# Designing a minibinder against a ClpS domain protein

The target is an adaptor protein ClpS core domain-containing protein from a marine metagenome, possibly a single domain of it. Its site is a helical surface mixing hydrophobic, polar and charged side chains.

Target sequence: MEIVIETPQIQDPKRHVKVRPKIKKPNLFAVILVNDNFTTMEFVIYILKTIFEKSDEEAMAIMLNVHQKGKGTAGVYPFQIAEQKAYETKMAAQANEYPLQVELDEIDT

Starting 93-residue minibinder: SSKDFLNFIINILFELIEKIENPELRKKLKKRVEDAAEEIDEDNEEEALKIYKKIFKELFKEVFEGMDEEEAEEEAEKFFELMLKVKEKKKNQ

Backbone model:
């Protein structure tokens, strides 16, 4: 049995038989901060700068959206990273006795 | 410095404007900020801050539903105080 697989000189797409199952692209998840009447604006900025690595300007803008529109996206990540950052946010909020809620929204790709 | 704080304000304004979905409103507000930045005398910090605060009030009324003139003024003041706090914390690092 000859197992010589033709190696495309430059990955000729016409010669690639699409035999492998489709590789599903990892979906991205938005980490959503939900406004409440007790979590301070300063704490939200702190979270955005530390856990989500936002600049001062980005954190201020996101915080304002959370305050005024009820929700705001802290960042977009693959699921495991989004889940870890949501967990870190919940732990930080609990440690400071804030009821800050965090949601994960899947983004269609 | 006062120029650093004014740039901080402008950058925040652009971050907020970029989140606006309506492209006509986004373009309108962007031009408002750009025109103000060209005309403001940065050596007169007090006047510059008044102008930028007024632009924040305009943005709040255009972007955030249900906000009247008095509410927009109050929110602009609160946000400006918060910007000052954030800027001062940089000095302690």
């Amino acid at each position: 049995m000859e197992i010589v697989i033709e190696t495309p000189q430059i990955q000729d797409p016409k010669r690639h038989v699409k035999v492998r199952p489709k590789i599903k692209k990892p979906n991205l998840f938005a980490v959503i901060l939900v406004n409440d009447n007790f979590t301070t604006m300063e704490f939200v900025i702190y979270i955005l700068k530390t856990i989500f690595e936002k600049s001062d300007e980005e954190a201020m803008a996101i915080m304002l959206n959370v305050h005024q529109k009820g929700k705001g996206t802290a960042g977009v990540y693959p699921f495991q990273i989004a889940e870890q950052k949501a967990y870190e946010t919940k732990m930080a909020a609990q440690a400071n006795e804030y009821p800050l809620q965090v949601e994960l929204d899947e983004i269609d790709t | 410095s006062s120029k650093d704080f004014l740039n901080f304000i402008i950058n925040i304004l652009f971050e907020l404007i970029e989140k606006i979905e309506n492209p006509e409103l986004r373009k309108k507000l962007k031009k408002r900020v750009e025109d103000a930045a060209e005309e403001i005398d940065e050596d007169n910090e007090e006047e510059a801050l008044k102008i930028y605060k007024k632009i924040f009030k305009e943005l709040f009324k255009e972007v955030f539903e249900g906000m009247d003139e008095e509410e927009a003024e109050e929110e602009a003041e609160k946000f400006f105080e918060l910007m000052l706090k954030v800027k001062e914390k940089k000095k302690n690092q």

The site spans target Met41, Glu42, Ile45 and most of Asp56 to Lys69. All structures and binding effects here, however plausible, are computed rather than measured. Each trial makes substitutions in the reference, the best binder so far, and is compared with it. Substitutions carry forward only where stated.

## Trial 1: p.Phe8Thr, p.Glu15Tyr, p.Phe60Trp

What follows from redistributing aromatic rings across helices 1 and 3?

Computed binding goes down sharply. In the reference, binder Phe8 lies against target Asp56 and Glu57, binder Glu15 against target Glu57, and binder Phe60 against target Leu64. The variant has no reliable placement, so the cause stays open.

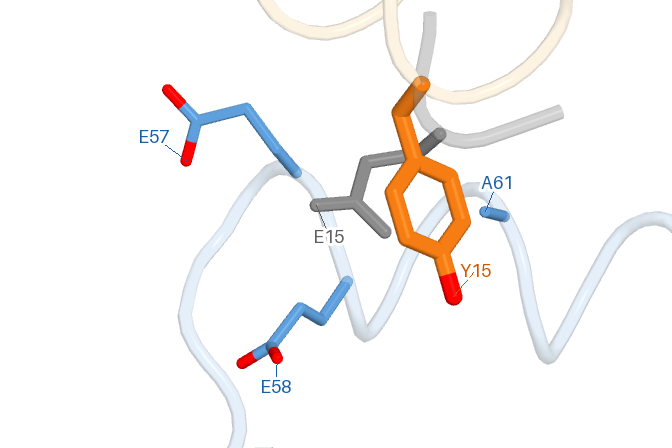
Binder p.Glu15Tyr, old side chain gray and new orange, with target Glu57, Glu58 and Ala61 in blue. The close-ups each come from a single predicted structure, whose polar contacts are dashed; the text counts only contacts that most of the models share.

## Trial 2: p.Phe64Pro, p.Leu82Tyr, p.Val86Gly

How does a loop proline fare alongside tyrosine and glycine in helix 4?

The set is predicted to be strongly deleterious, leaving the pose uncertain. Binder Phe64 originally covers target Leu64, Gln68 and Lys69, while binder Leu82 and Val86 meet target Met60. Lost packing or a glycine-loosened helix could be responsible.

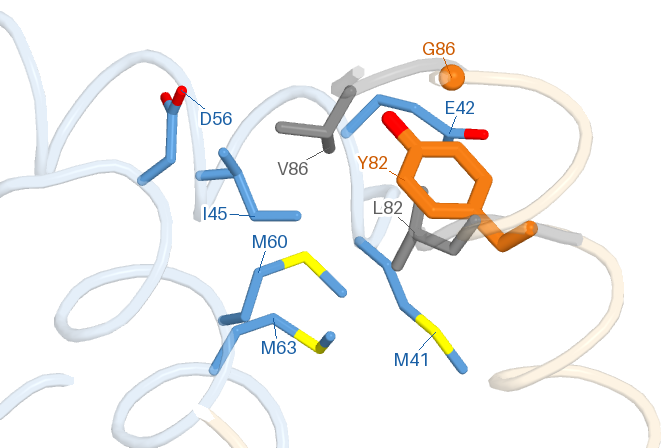
Binder p.Leu82Tyr and p.Val86Gly, overlaid on the reference pose, with target Met41, Ile45 and Met60.

## Trial 3: p.Phe8Tyr, p.Phe64Met, p.Met83Phe

What happens when three bulky residues change but stay bulky?

The variant scores far below the reference and cannot be placed dependably. Besides altering binder Phe8 and Phe64, it replaces Met83, which touches target Met60 from helix 4. Shape may matter as well as hydrophobicity.

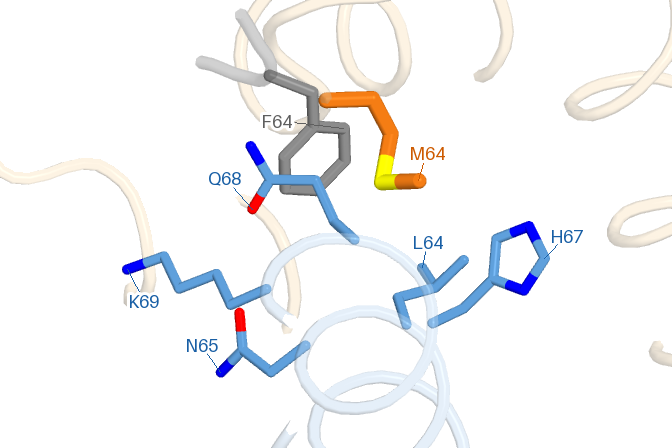
Binder p.Phe64Met with target Leu64, Asn65, Gln68 and Lys69.

## Trial 4: p.Phe8Leu, p.Glu15Arg, p.Phe79Trp

How do leucine and arginine in helix 1 combine with tryptophan in helix 4?

Together they are computed to be highly unfavorable, with no settled pose. Arginine should relieve repulsion between binder Glu15 and target Glu58. However, binder Phe79 sits against target Met60, Met63 and Leu64, where tryptophan may be too large, and the binder also loses the Phe8 ring.

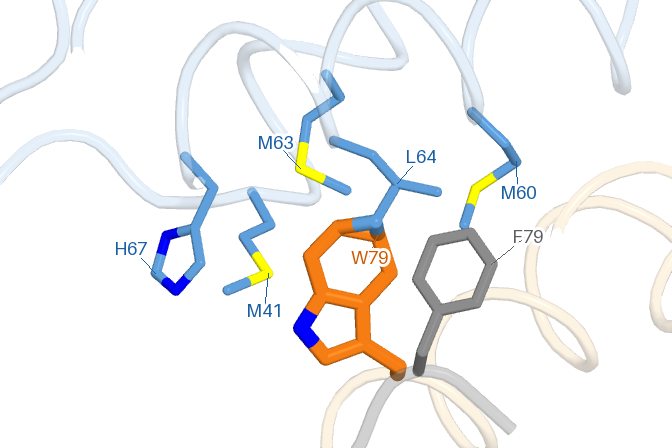
Binder p.Phe79Trp with target Met60, Met63 and Leu64.

## Trial 5: p.Leu16Val, p.Leu82Lys

What if one leucine shrinks and another becomes charged?

The modelled interface deteriorates severely and loses definition. Binder Leu16 normally reaches target Ala61 and Leu64, and binder Leu82 nestles among target Met41, Glu42, Ile45 and Met60. Valine may fall short, and burying lysine is probably costly.

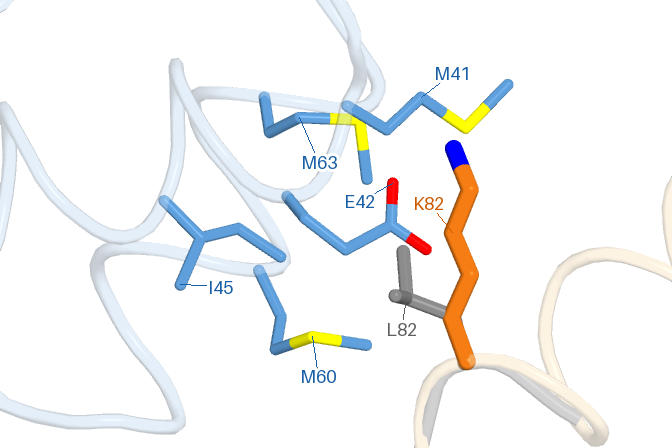
Binder p.Leu82Lys, overlaid on the reference pose, with target Met41, Glu42 and Ile45.

## Trial 6: p.Glu75Lys, p.Phe79Lys, p.Leu82Phe

How does helix 4 respond to two lysines and a phenylalanine?

Computed binding drops steeply, and no trustworthy pose emerges. In the reference, binder Glu75 hydrogen-bonds to target His67 and Gln68. Disturbing those bonds, charging hydrophobic binder position 79 or crowding position 82 could each contribute.

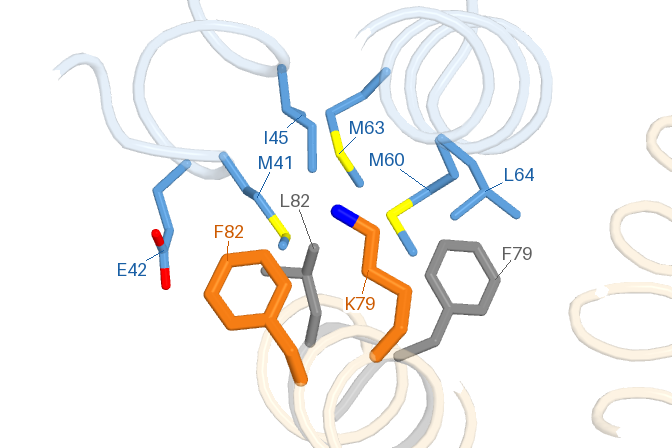
Binder p.Leu82Phe and p.Phe79Lys, overlaid on the reference pose, with target Ile45, Met60 and Leu64.

## Trial 7: p.Lys19Ile, p.Glu75Thr, p.Leu82Asp

What comes of removing two charges and adding another?

The result is predicted to be very deleterious, its docking unresolved. Binder Lys19 originally rests on target Ala61. Threonine may be too short for the bonds of binder Glu75, and aspartate would bring negative charge into a hydrophobic patch beside target Glu42.

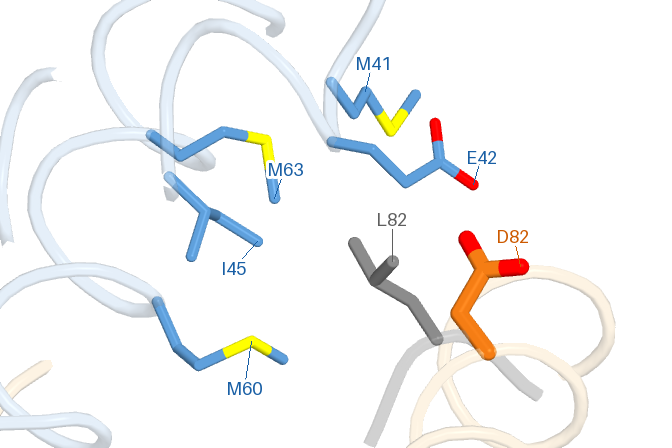
Binder p.Leu82Asp, overlaid on the reference pose, with target Glu42, Ile45 and Met60.

## Trial 8: p.Val63Arg, p.Phe79Trp, p.Leu82Tyr

What do arginine in helix 3 and extra bulk in helix 4 do?

This design scores far below the reference, without a convincing placement. Binder Val63 only grazes target Lys69, whereas binder Phe79 and Leu82 both lie against target Met60, so crowding there is a plausible cause.

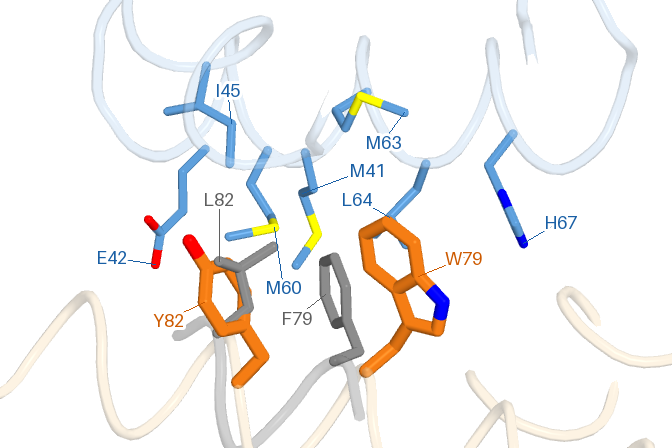
Binder p.Phe79Trp and p.Leu82Tyr with target Met41, Met60 and Met63.

## Trial 9: p.Asn11Lys, p.Phe64Tyr

What is the effect of a helix 1 lysine and a loop tyrosine?

Computed binding goes up sharply, and this becomes the reference. Binder Tyr64 keeps the ring's contacts with target Leu64, Gln68 and Lys69 and adds a hydrogen bond to target Asn65. Binder Lys11 touches target Glu57 as asparagine does, and its charge may suit that acidic area. Either substitution could account for the gain.

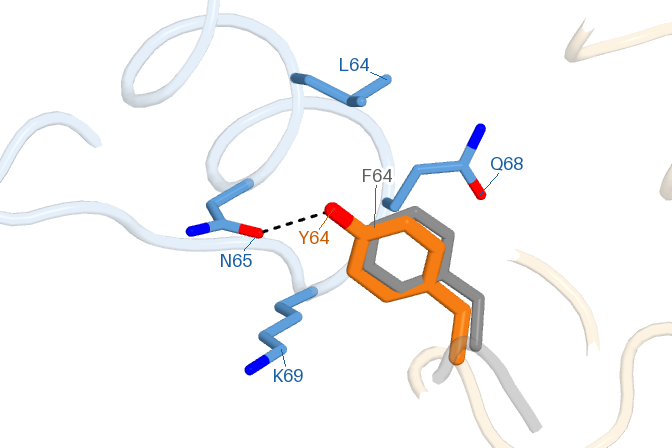
Binder p.Phe64Tyr with target Leu64, Asn65, Gln68 and Lys69.

## Trial 10: p.Phe8Leu, p.Lys89Ala

How do smaller side chains in helices 1 and 4 fare?

The pair is computed to be strongly unfavorable, and the pose becomes doubtful. Binder Lys89 has no lasting target contact, so suspicion falls on losing the binder's Phe8 ring beside target Asp56 and Glu57.

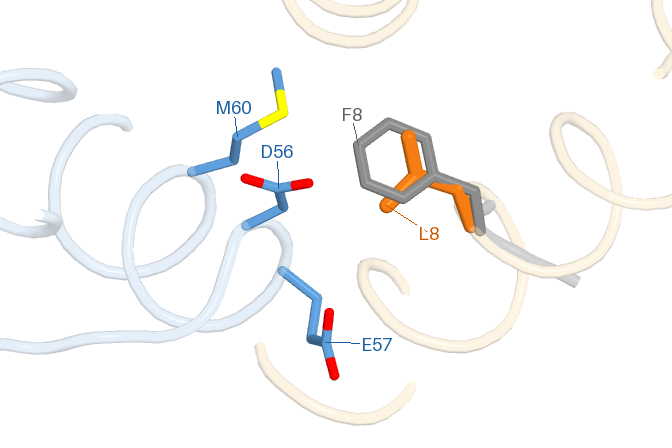
Binder p.Phe8Leu with target Asp56, Glu57 and Met60.

## Trial 11: p.Glu18Lys, p.Phe79Tyr, p.Lys89Ala

What if that alanine instead accompanies a charge reversal and another tyrosine?

The modelled interface improves, and all three carry forward. Binder Tyr79 retains packing with target Met60, Met63 and Leu64 and gains a hydrogen bond to the Met60 backbone. That bond is the likeliest explanation, since binder positions 18 and 89 make no steady contact before or after. Binder Lys19 meanwhile loses touch with target Ile62.

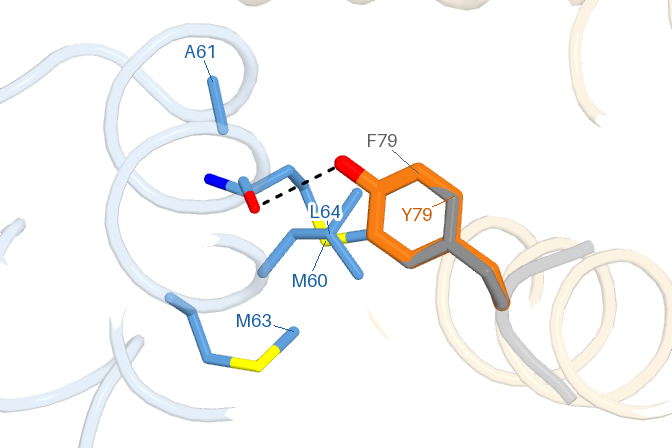
Binder p.Phe79Tyr with target Met60, Met63 and Leu64.

## Trial 12: p.Met67His, p.Lys78Tyr, p.Lys85Asn

What happens when a loop gains histidine and helix 4 gives up two lysines?

Computed binding falls a long way, with no clear docking. In the reference, binder Met67 brushes target Gln68, binder Lys78 leans on target Met41, and binder Lys85 forms a salt bridge with target Glu42. Losing that attraction may contribute.

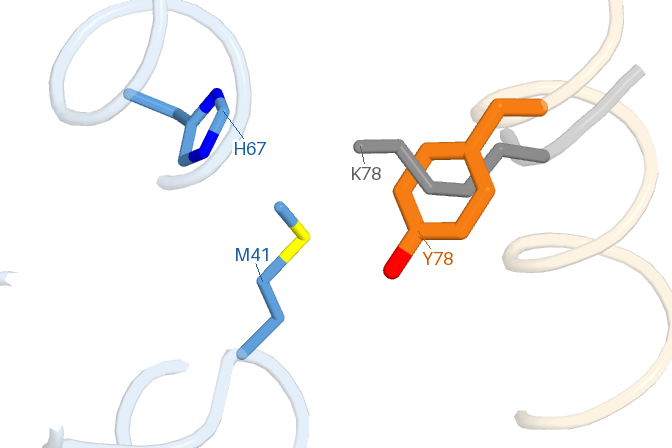
Binder p.Lys78Tyr with target Met41 and His67.

## Trial 13: p.Phe8Leu, p.Lys19Gln, p.Leu82Ile

How does a leucine isomer in helix 4 combine with two helix 1 substitutions?

The modelled interface deteriorates greatly. Binder Leu8 loses target Glu57 and only skims Asp56. Binder Gln19 trades a salt bridge to target Glu58 and contact with Ala61 for a hydrogen bond to Asn65. Binder Ile82 keeps target Met41 and Met60 but loses Glu42 and Ile45, perhaps because it branches nearer the backbone.

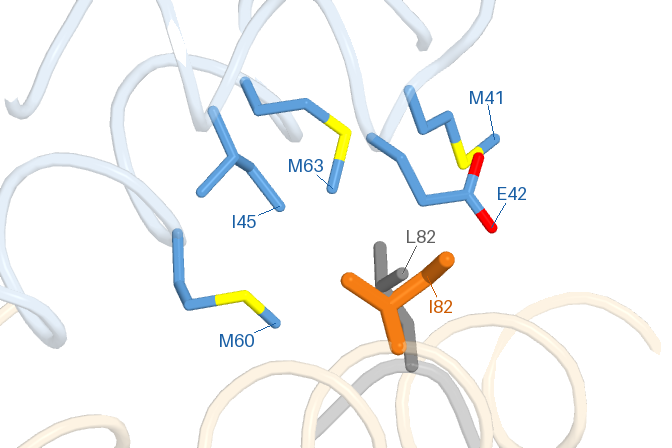
Binder p.Leu82Ile with target Met41, Glu42, Ile45 and Met60.

## Trial 14: p.Phe14Leu, p.Glu39Lys

What follows from removing a helix 1 ring and reversing a helix 2 charge?

The variant scores far below the reference. Neither position holds a target contact before or after, so contacts do not explain this. An effect on the binder's fold is possible.

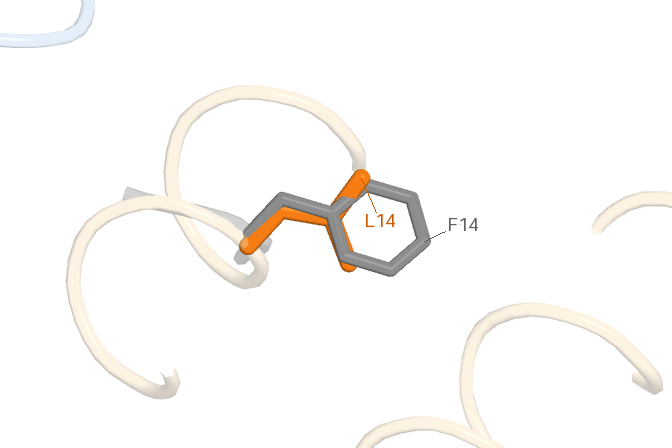
Binder p.Phe14Leu, with no target residue near enough to draw.

## Trial 15: p.Ile12Val, p.Phe60Met, p.Glu71Lys

How do two smaller hydrophobic residues fare with a helix 4 lysine?

They are predicted to be beneficial, and all three join the reference. Binder Val12 preserves contact with target Glu57 and Met60. The binder's own flexible Met60 keeps target Leu64 and adds Gln68, while binder Phe56 now also reaches target Leu64. This repacking may explain the gain, though binder Lys71 could help without a steady contact.

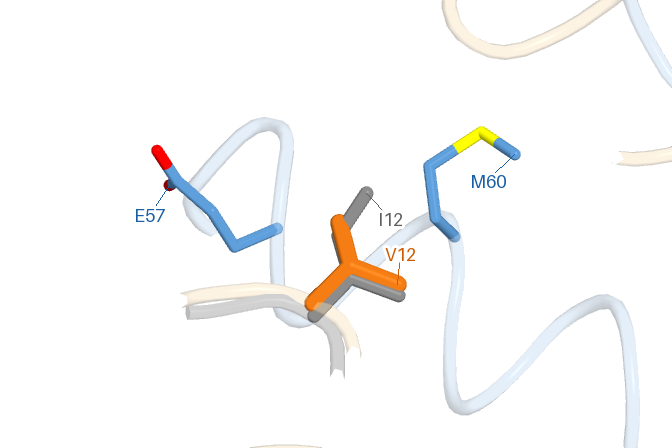
Binder p.Ile12Val with target Glu57 and Met60.

## Trial 16: p.Val12Ala, p.Lys90Glu

What if binder position 12 shrinks again and helix 4 gains an acid?

Computed binding goes down. Binder Ala12 loses target Met60 and scarcely reaches Glu57, although binder Phe8 picks up that methionine. At binder position 90, a salt bridge with target Asp56 gives way to adjacent negative charges. Both changes plausibly cost something.

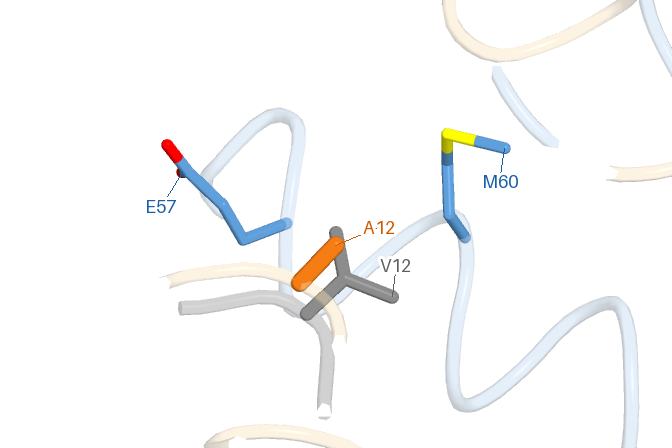
Binder p.Val12Ala with target Glu57 and Met60.

## Trial 17: p.Phe8Leu, p.Glu15Leu

What do two new leucines in helix 1 do?

They are computed to be unfavorable. Binder Leu8 keeps target Asp56 and Glu57. Binder Leu15 retains target Glu57 and Glu58, sheds the charge repulsion and reaches target Ala61, which binder Lys19 loses. These contacts offer no clear explanation.

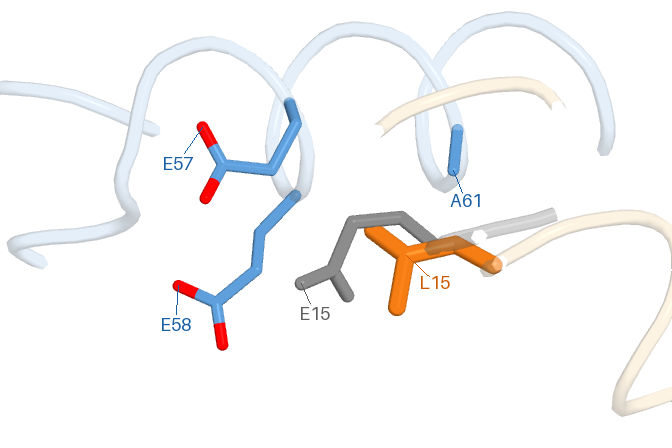
Binder p.Glu15Leu with target Glu57, Glu58 and Ala61.

## Trial 18: p.Phe8Leu, p.Glu15Leu, p.Asp41Gly

How does the same pair behave with a loop glycine?

It again scores below the reference. Both leucines keep their predecessors' packing partners, and binder position 41 has no steady target contact either way. Binder Lys19 again loses target Ala61, a possible shared cause.

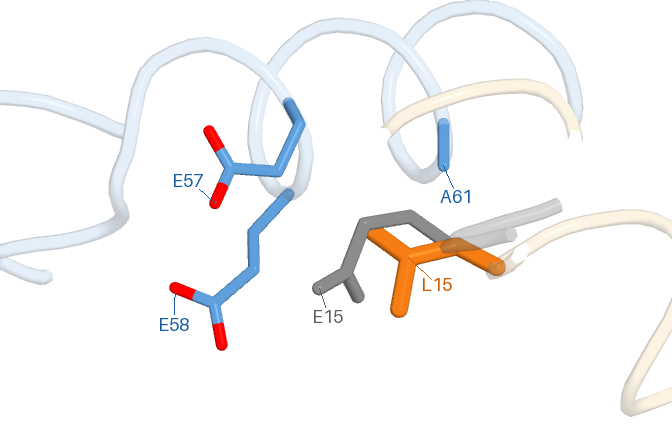
Binder p.Glu15Leu beside target Glu57, Glu58 and Ala61.

## What the target wants from a binder

The best design comes from trial 15 and scores far above the start. It carries p.Asn11Lys, p.Ile12Val, p.Glu18Lys, p.Phe60Met, p.Phe64Tyr, p.Glu71Lys, p.Phe79Tyr and p.Lys89Ala, and its interface is predicted with confidence.

Final sequence: SSKDFLNFIIKVLFELIKKIENPELRKKLKKRVEDAAEEIDEDNEEEALKIYKKIFKELMKEVYEGMDEEKAEEEAEKYFELMLKVKEAKKNQ

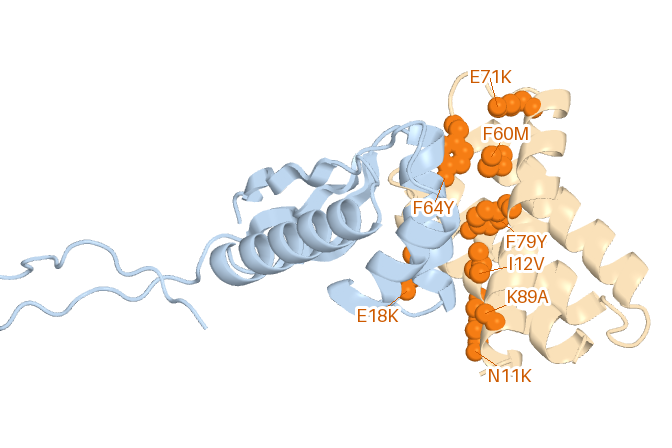
The final complex, target pale blue and binder pale orange, with side chains that differ from the start as orange spheres.

The predictions favor closely fitted hydrophobic cover for target Met60 and Leu64, supplied by binder Val12, Leu16, Phe56, Met60, Leu82, Met83 and Val86. They also favor designs with tyrosine at binder positions 64 and 79, preserving ring packing while adding hydrogen bonds. Around this core, binder Lys11, Lys19 and Lys90 face the target's acidic Asp56 to Glu58 stretch, and binder Glu75 bonds to target His67 and Gln68.

Every variant replacing binder Phe8 or Leu82 scores lower, as do those with tryptophan or lysine at position 79, or alanine at 12 with glutamate at 90. No trial changes just one residue, so these preferences are inferences. They point toward keeping the core's shape, adding hydrogen bonds where a partner lies within reach, and avoiding buried charges or new acids beside the target's own.